# Minibinder variants against a PPOX class F420-dependent oxidoreductase

The target is a TIGR03668 family PPOX class F420-dependent oxidoreductase from Bacteria candidate phyla.

Target sequence: MGGIPASVAGFIAEGRVGRLGTADASGQPLVVPICYAFDGHSLFSAIDAKPKTKSPEELKRIRNIRENAKVSVVIDRYDEDWAQLRYVIIQGRAQILTDGGDFSRGADLLLAKYPQYRGMGLSREAGLMIKVDPARVTQWQFAAPDGHTSPGEA

Starting binder: MDFEEEAKEIVKEAIEKMEEVLEYFEDEEEKENAREIFEEYKEELRELAEELKEAGDNDEKRYEVIKKLKKLLKKIKRFVFGLVFMLAMENGD

The two are predicted to dock like this:
Amino acid sequence: MGGIPASVAGFIAEGRVGRLGTADASGQPLVVPICYAFDGHSLFSAIDAKPKTKSPEELKRIRNIRENAKVSVVIDRYDEDWAQLRYVIIQGRAQILTDGGDFSRGADLLLAKYPQYRGMGLSREAGLMIKVDPARVTQWQFAAPDGHTSPGEA
Amino acid sequence: MDFEEEAKEIVKEAIEKMEEVLEYFEDEEEKENAREIFEEYKEELRELAEELKEAGDNDEKRYEVIKKLKKLLKKIKRFVFGLVFMLAMENGD
């Protein structure tokens, strides 16, 4: 099992909205949009902990993950110049975090990536966060970006 | 080119967008957090308006200030529309 290639990891890190697929114990799928951050190993998506018409714990995506940790995330780039299209599919497992080191690290990454989370009062100490650990990553694009070649090329 | 009128229109649009997004907040604490950030953006707008005045008759400097104002407007709009999306993102489940 190799690591995520650097080009693919960069695409994941640069992306801003992903599509998270979850399913309950019976297999009923749900796909929702998420804002996320990526540390090179895991994805982090925060859930707003403030009271609303529904408790954050009542969200179907949260209930699904507690019943069935298997998830998928699609990250894609749409452009009207279709030669620029690219997508990544992540299959893995999700955990629900409420505090601790992984939570704080995810929150810090999200706060750095999205100034909007400062406006929403995202706490680095405690809350509700989805951590996705990839098991398999696949990607597609029309052409690999031409950039630096392997080390040792002049 | 009326640099002061263009600057006034940019500032007006920025303020209007910030005020409009406040209608999407249900939680008063989150709304107040957003207002604090909006005050920071308003101070940046004031500083650029003052820079425009300091440019006097120098059209090159005045044009550069307008470019900075347009860039700031884009930044504010990105922030505001992102807030709307994030506030709505959990409504579907």
């Amino acid at each position: 099992m190799g690591g995520i290639p650097a080009s693919v990891a960069g695409f994941i890190a640069e992306g801003r909205v992903g599509r998270l697929g979850t399913a309950d114990a019976s297999g009923q799928p749900l796909v929702v949009p998420i804002c996320y951050a990526f540390d090179g190993h895991s994805l982090f998506s925060a859930i707003d902990a403030k009271p609303k018409t529904k408790s954050p714990e009542e969200l179907k995506r949260i209930r699904n993950i507690r019943e069935n940790a298997k998830v998928s995330v699609v990250i894609d780039r749409y452009d009207e110049d279709w030669a620029q299209l690219r997508y990544v599919i992540i299959q893995g497992r999700a955990q629900i975090l409420t505090d601790g080191g992984d939570f704080s690290r995810g929150a810090d990454l999200l706060l750095a990536k999205y100034p909007q989370y400062r406006g929403m009062g995202l706490s680095r100490e405690a809350g509700l966060m989805i951590k996705v650990d990839p098991a398999r990553v696949t990607q597609w694009q029309f052409a690999a970006p031409d950039g630096h070649t392997s080390p040792g090329e002049a | 080119m009326d640099f002061e009128e263009e600057a006034k229109e940019i500032v007006k649009e920025a303020i209007e967008k910030m005020e409009e997004v406040l209608e999407y907040f249900e939680d008063e604490e989150e709304k107040e957090n957003a207002r604090e950030i909006f005050e920071e953006y308003k101070e940046e707008l004031r500083e650029l308006a003052e820079e425009l005045k300091e440019a006097g008759d120098n059209d090159e400097k005045r044009y550069e200030v307008i470019k900075k104002l347009k860039k700031l407007l884009k930044k504010i709009k990105r922030f505001v529309f992102g807030l709307v999306f994030m506030l709505a993102m959990e409504n579907g489940d």

All complexes described here are computer models, and their binding outcomes are predictions rather than measurements.

## 1. N33F, G82E, F85V

Binder N33, in helix 2, lies against target G119. In helix 3, G82 grazes target Q116, and F85 rests on target V17 and C35. The mutations are predicted to stabilize the complex, and this variant becomes the incumbent.

F33 adds contact with target R118, and V85 settles against the target's P33–C35 strand. E82 forms a salt bridge with target R16, hydrogen-bonds to Q116 and touches C35 and Y114. Replacing glycine with a helix-friendly acid beside an arginine plausibly helps, though no mutation is tested alone.

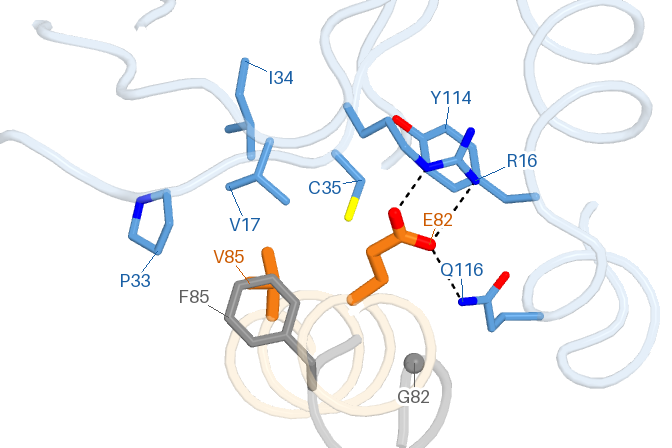
F85V and G82E near target R16, V17, P33–C35, Y114 and Q116, with old side chains gray, new ones orange and target residues blue. The close-ups each come from a single predicted structure, whose polar contacts are dashed; the discussion ignores those that don't recur across predictions.

## 2. E30H, D93S

Binder E30, in helix 2, pairs with target K52 and touches M120, close to the like-charged D48. The terminal D93 meets target L30 and L59–R61, with backbone hydrogen bonds and a salt bridge to R61. The variant underperforms in silico and is dropped.

H30 touches target K50 and M120, while S93 only brushes K60. Losing acids that face basic target residues is the likely cost.

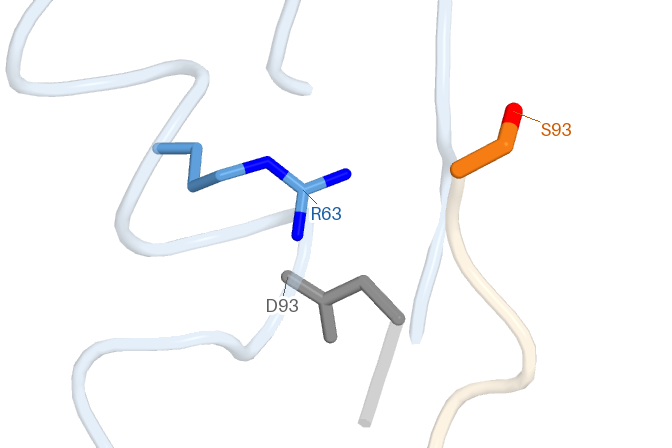
D93S near target R63, with the old binder overlaid on the new pose.

## 3. R78Y, V85A, L87V

In helix 3, binder R78 touches target R16 despite their shared charge, V85 covers target P33–C35, and L87 meets target M120. The calculation strongly disfavors this variant.

The pose shifts. Y78 has no lasting target contact, A85 reaches only target P33, and V87 scarcely meets M120. Shortening the hydrophobic side chains probably loosens the helix in its seat.

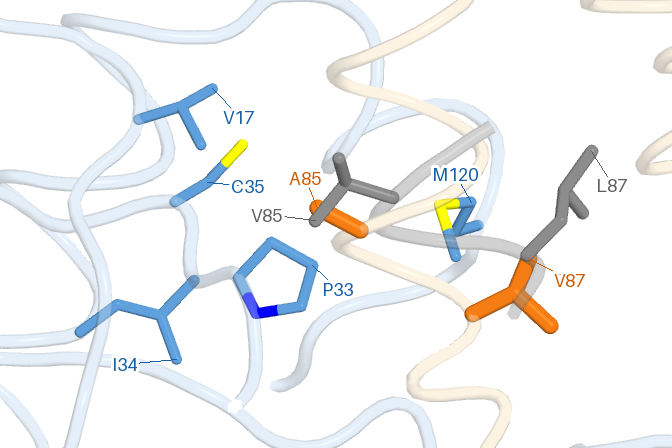
V85A and L87V beside target V17, P33–C35 and M120.

## 4. R78H, L87A

Binder R78 again starts against target R16, and L87 against target M120. Replacing them is expected to hurt binding, so the incumbent stays.

Neither H78 nor A87 holds a target contact, and binder F33 loses target R118. Any relief from separating the arginines appears too small to offset the lost packing.

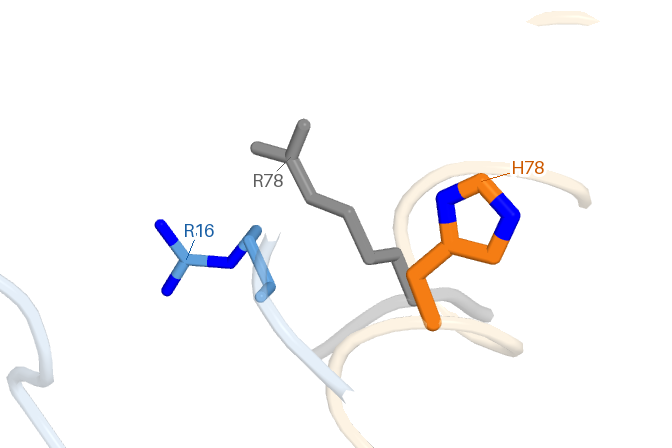
R78H beside target R16.

## 5. E29H, F33L

Binder E29, in helix 2, has no steady partner in the incumbent, while F33 lies across target R118 and G119. The pair is predicted to diminish binding.

H29 also stays clear of the target, and L33 keeps only G119. Binder E30 gains a salt bridge to target K50, but this may not compensate for the aromatic ring's reach to R118.

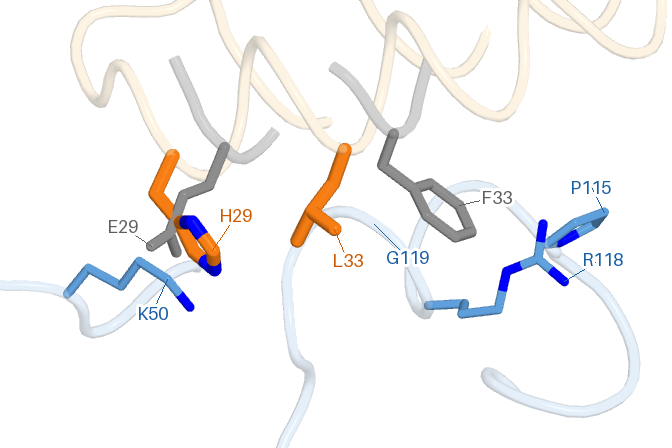
F33L and E29H with target K50, P115, R118 and G119.

## 6. F79A, M86E

Binder F79, in helix 3, rests on target P115 and Q116, with a backbone hydrogen bond to the latter. M86 sits among target C35, Y114, Q116, Y117 and M120. These mutations are predicted to destabilize the complex.

A79 loses contact. E86 hydrogen-bonds to target Y117 and still touches M120, but gives up the other neighbors. A carboxylate probably suits this largely nonpolar pocket less well than flexible methionine, although the missing phenyl ring may matter too.

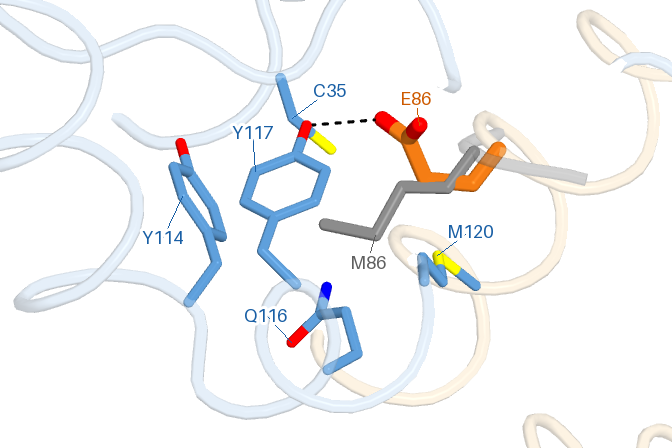
M86E among target C35, Y114, Q116, Y117 and M120.

## 7. F79V, E82A

Binder F79 covers target P115 and Q116, while E82 links target R16 and Q116 and touches C35 and Y114. The variant is disfavored by the calculation.

V79 and A82 each touch only target R16. Binder F33 and I37 move into contact with target Q116, but apparently cannot replace the lost aromatic packing, salt bridge and hydrogen bonding.

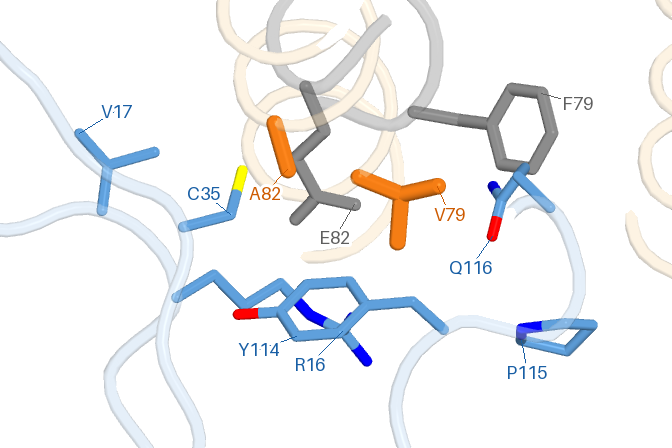
E82A and F79V near target R16, V17, C35 and Y114–Q116.

## 8. F33M, E82P

Binder F33 meets target R118 and G119, and E82 makes its polar links to target R16 and Q116. The mutations are predicted to destabilize the complex severely.

The model cannot place the binder reliably, so no new contacts can be assigned. Proline lacks a backbone amide hydrogen and could distort helix 3, besides removing the acid. The contribution of M33 is unknown.

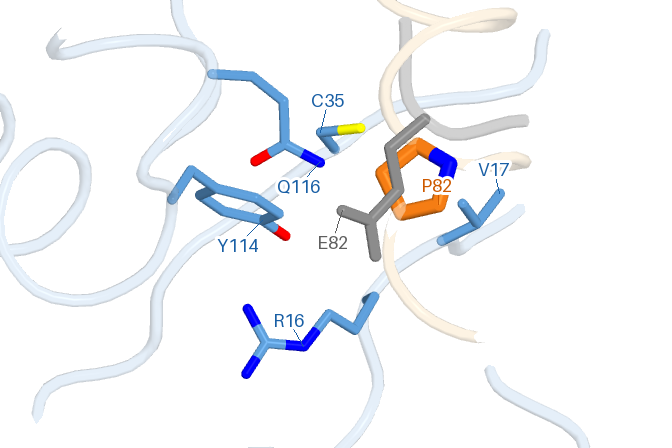
E82P with target R16, V17, C35, Y114 and Q116.

## 9. V85A, M89F

Binder V85 lies on target P33–C35, and M89, a helical turn along, touches target I47 and R61. This variant underperforms the incumbent in silico.

A85 just grazes target C35, while F89 spreads over V17 and P33–C35 and makes a backbone hydrogen bond to R61. Binder E82 and M86 both lose target C35. The ring seems to take over valine's space at the expense of its neighbors' fit.

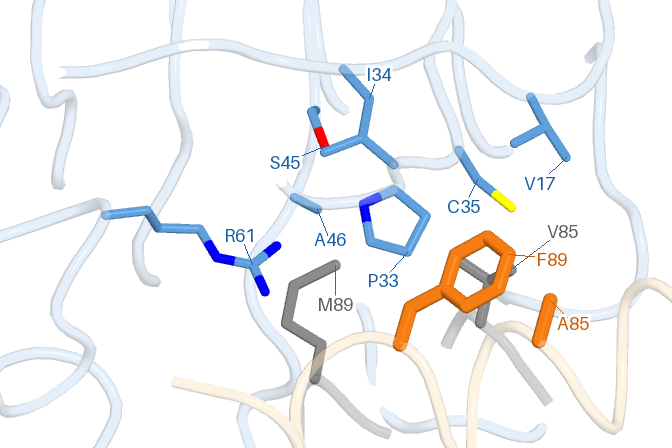
M89F and V85A near target V17, P33–C35, S45, A46 and R61.

## 10. F33Q, E82W

Binder F33 starts on target R118 and G119, and E82 between target R16, C35, Y114 and Q116. The changes are expected to hurt binding greatly.

No trustworthy binding arrangement emerges. Tryptophan may be too bulky for glutamate's site and cannot form its salt bridge, while glutamine removes the ring at 33. Neither can be blamed alone.

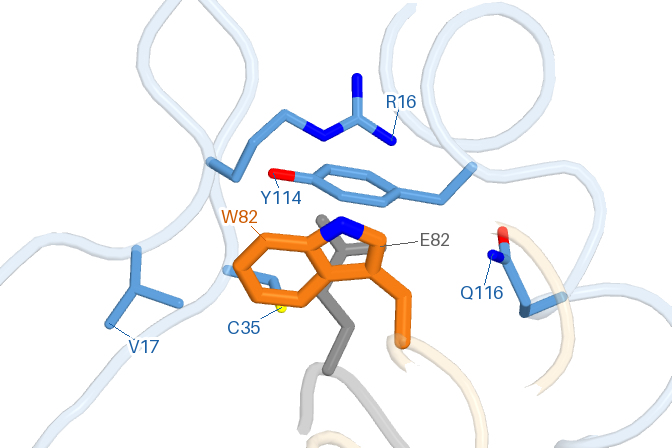
E82W with target R16, V17, C35, Y114 and Q116.

## 11. E30D, V85W

Binder E30 pairs with target K52 and touches M120, while V85 fits against target P33–C35. The calculation predicts sharply diminished binding.

D30 forms salt bridges with target K50 and K52 but no longer reaches M120. W85 meets target V17 and P33, leaving I34 and C35, and binder E82 also loses C35. The indole may be too large to let helix 3 sit close to the strand.

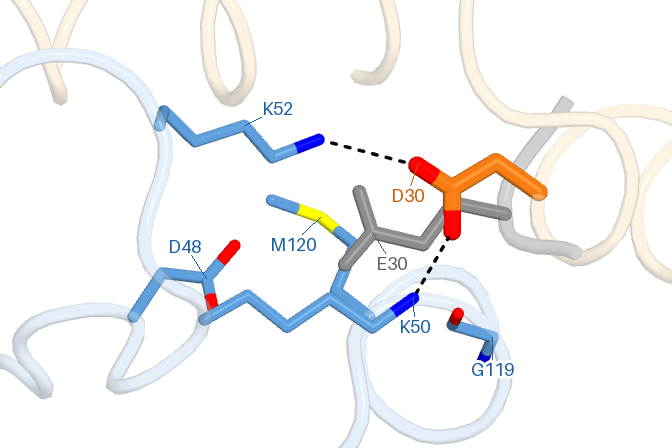
E30D near target D48, K50, K52, G119 and M120.

## 12. E30R, E82N, E90K

Binder E30 pairs with target K52, and E82 with target R16. E90, late in helix 3, touches target K52 and the like-charged D48. The variant underperforms by a wide margin in silico.

R30 gains a salt bridge to target D48 and a hydrogen bond to M120's backbone, while K90 only skims the surrounding target loop. N82 keeps target C35 and Y114 but loses R16 and Q116. That loss is a plausible cause, confounded by the charge reversals.

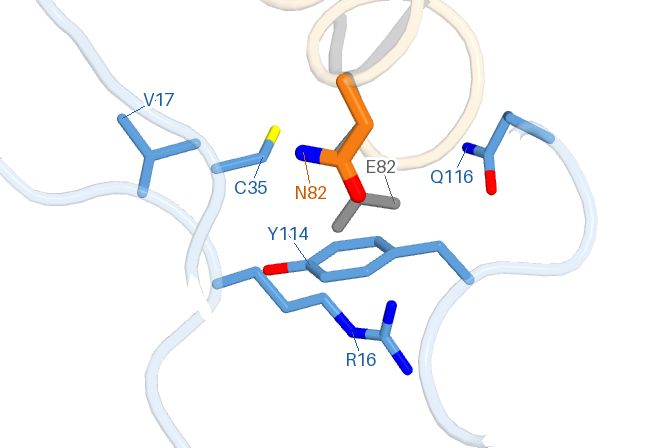
E82N beside target R16, V17, C35, Y114 and Q116.

## 13. E30D, F79L, V85T

Binder E30 touches target K52 and M120, F79 covers target P115 and Q116, and V85 meets target P33–C35. This combination is strongly disfavored by the calculation.

D30 again pairs with target K50 and K52 but loses M120. L79 retains target Q116 without the hydrogen bond. T85 keeps valine's partners, though its hydroxyl may be costly to bury there. These modest contact changes do not fully explain so large an effect.

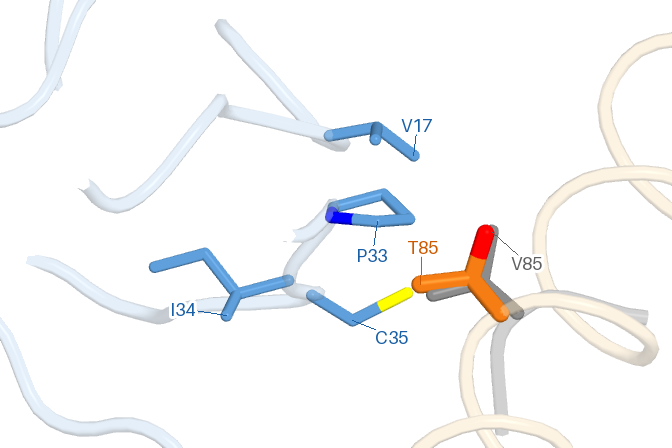
V85T against target V17 and P33–C35.

## 14. E44K, E90R

Binder E44, in helix 2, has no steady target contact, and E90 lies against target D48 and K52. The mutations are predicted to boost binding, making this variant the new incumbent.

K44 remains away from the target. R90 turns the like-charge encounter with target D48 into a salt bridge, despite sitting near K52, and binder E30 gains one with target K50. Arginine is the likelier contributor, though it is not isolated. Lysine made no such bridge in variant 12, with different accompanying mutations, so positive charge alone may not suffice.

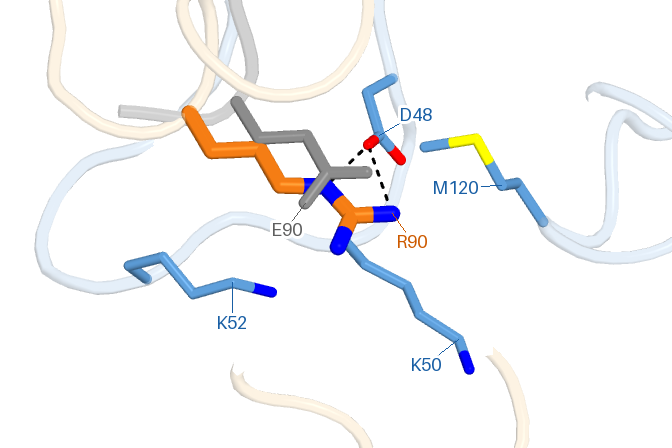
E90R among target D48, K50, K52 and M120.

## 15. E26P, E82R, L87Y

Binder E26, in the loop before helix 2, touches target K52. E82 pairs with target R16, and L87 meets target M120. A large destabilization of the complex is predicted.

P26 and Y87 make no lasting target contact. R82 still touches target R16, C35 and Y114, but sets positive charge against R16 and loses the Q116 hydrogen bond. Repulsion in place of attraction probably contributes.

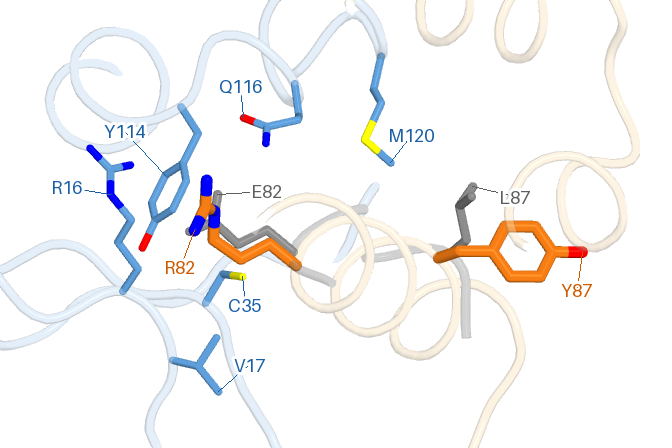
E82R and L87Y near target R16, V17, C35, Y114, Q116 and M120.

## 16. A34I, F81W

Binder A34, in helix 2, makes no steady target contact, and F81, in helix 3, rests on target V17. The variant outperforms the incumbent in silico and replaces it.

The binder's new I34 reaches target Q116, and W81 keeps target V17. Binder F25 also gains target M120, and R90 gains K50. Larger hydrophobic side chains may fill space at the interface's edges, though the credit cannot be divided.

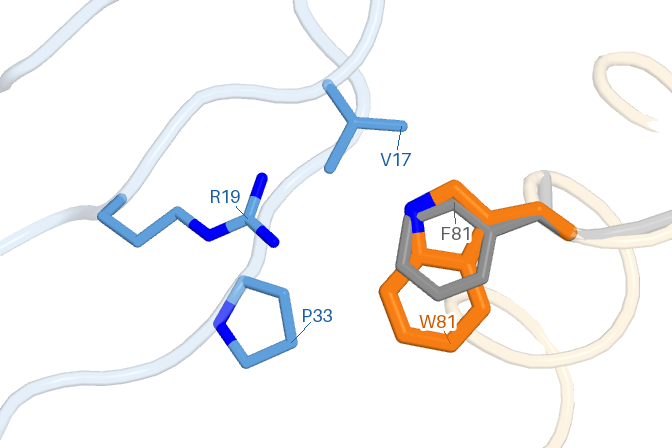
F81W beside target V17, R19 and P33.

## 17. L87M, D93I

Binder L87 touches target M120, while D93 meets target L30 and L59–R61 and pairs with R61. The changes are expected to hurt binding and are not kept.

M87 scarcely reaches target M120, and binder F25 loses it. I93 retains target L30 and K60 and hydrogen-bonds through its backbone, but the salt bridge disappears. As with serine, losing the acidic side chain is a likely cost.

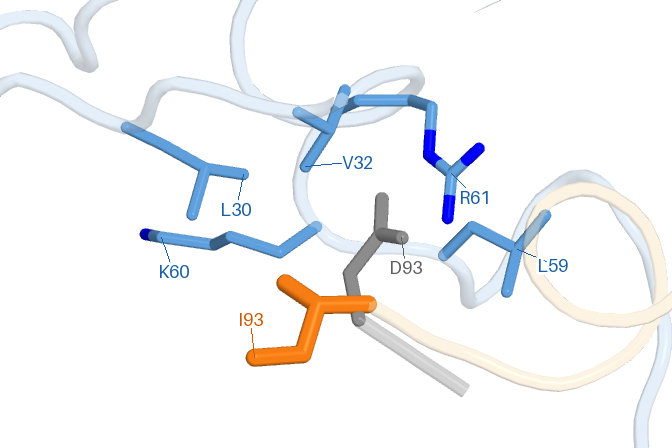
D93I near target L30, V32 and L59–R61.

## The final design

Variant 16 is the best overall and is predicted to bind far better than the starting design, with a confidently modeled interface. It carries N33F, A34I, E44K, F81W, G82E, F85V and E90R.

Final binder: MDFEEEAKEIVKEAIEKMEEVLEYFEDEEEKEFIREIFEEYKEKLRELAEELKEAGDNDEKRYEVIKKLKKLLKKIKRFVWELVVMLAMRNGD

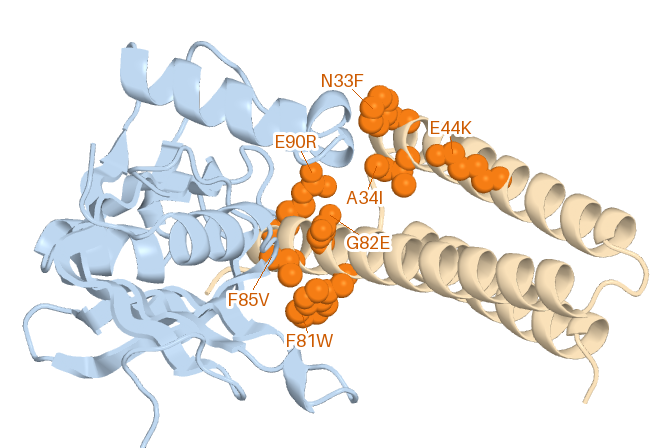
The final complex, with the target pale blue, the binder pale orange and side chains that differ from the start as orange spheres.

## What the predictions favor

Every variant combines mutations, so these preferences are inferences. Helix 3 carries most of the interface. At binder position 82, the predictions favor glutamate, which links target R16 and Q116; every variant replacing it is disfavored. They also favor compact, nonpolar valine at 85 against target P33–C35, methionines at 86 and 89, and leucine at 87 against target M120.

Around that core, the favored binder has aromatic rings at 33, 79 and 81, facing target R118, Q116 and V17 respectively, and isoleucine at 34 near target Q116. Its charges mostly complement their surroundings: glutamate at 30 for target K50 and K52, arginine at 90 for target D48, and aspartate at 93 for target R61. Binder R78 is an exception, retained despite lying beside target R16.

The predictions argue against proline, bulk or positive charge at binder position 82, an acid at 86, and smaller, polar or much larger residues at 85. They also discourage giving up nonpolar contact with target M120 or Q116, since salt bridges gained elsewhere do not rescue the variants that do so.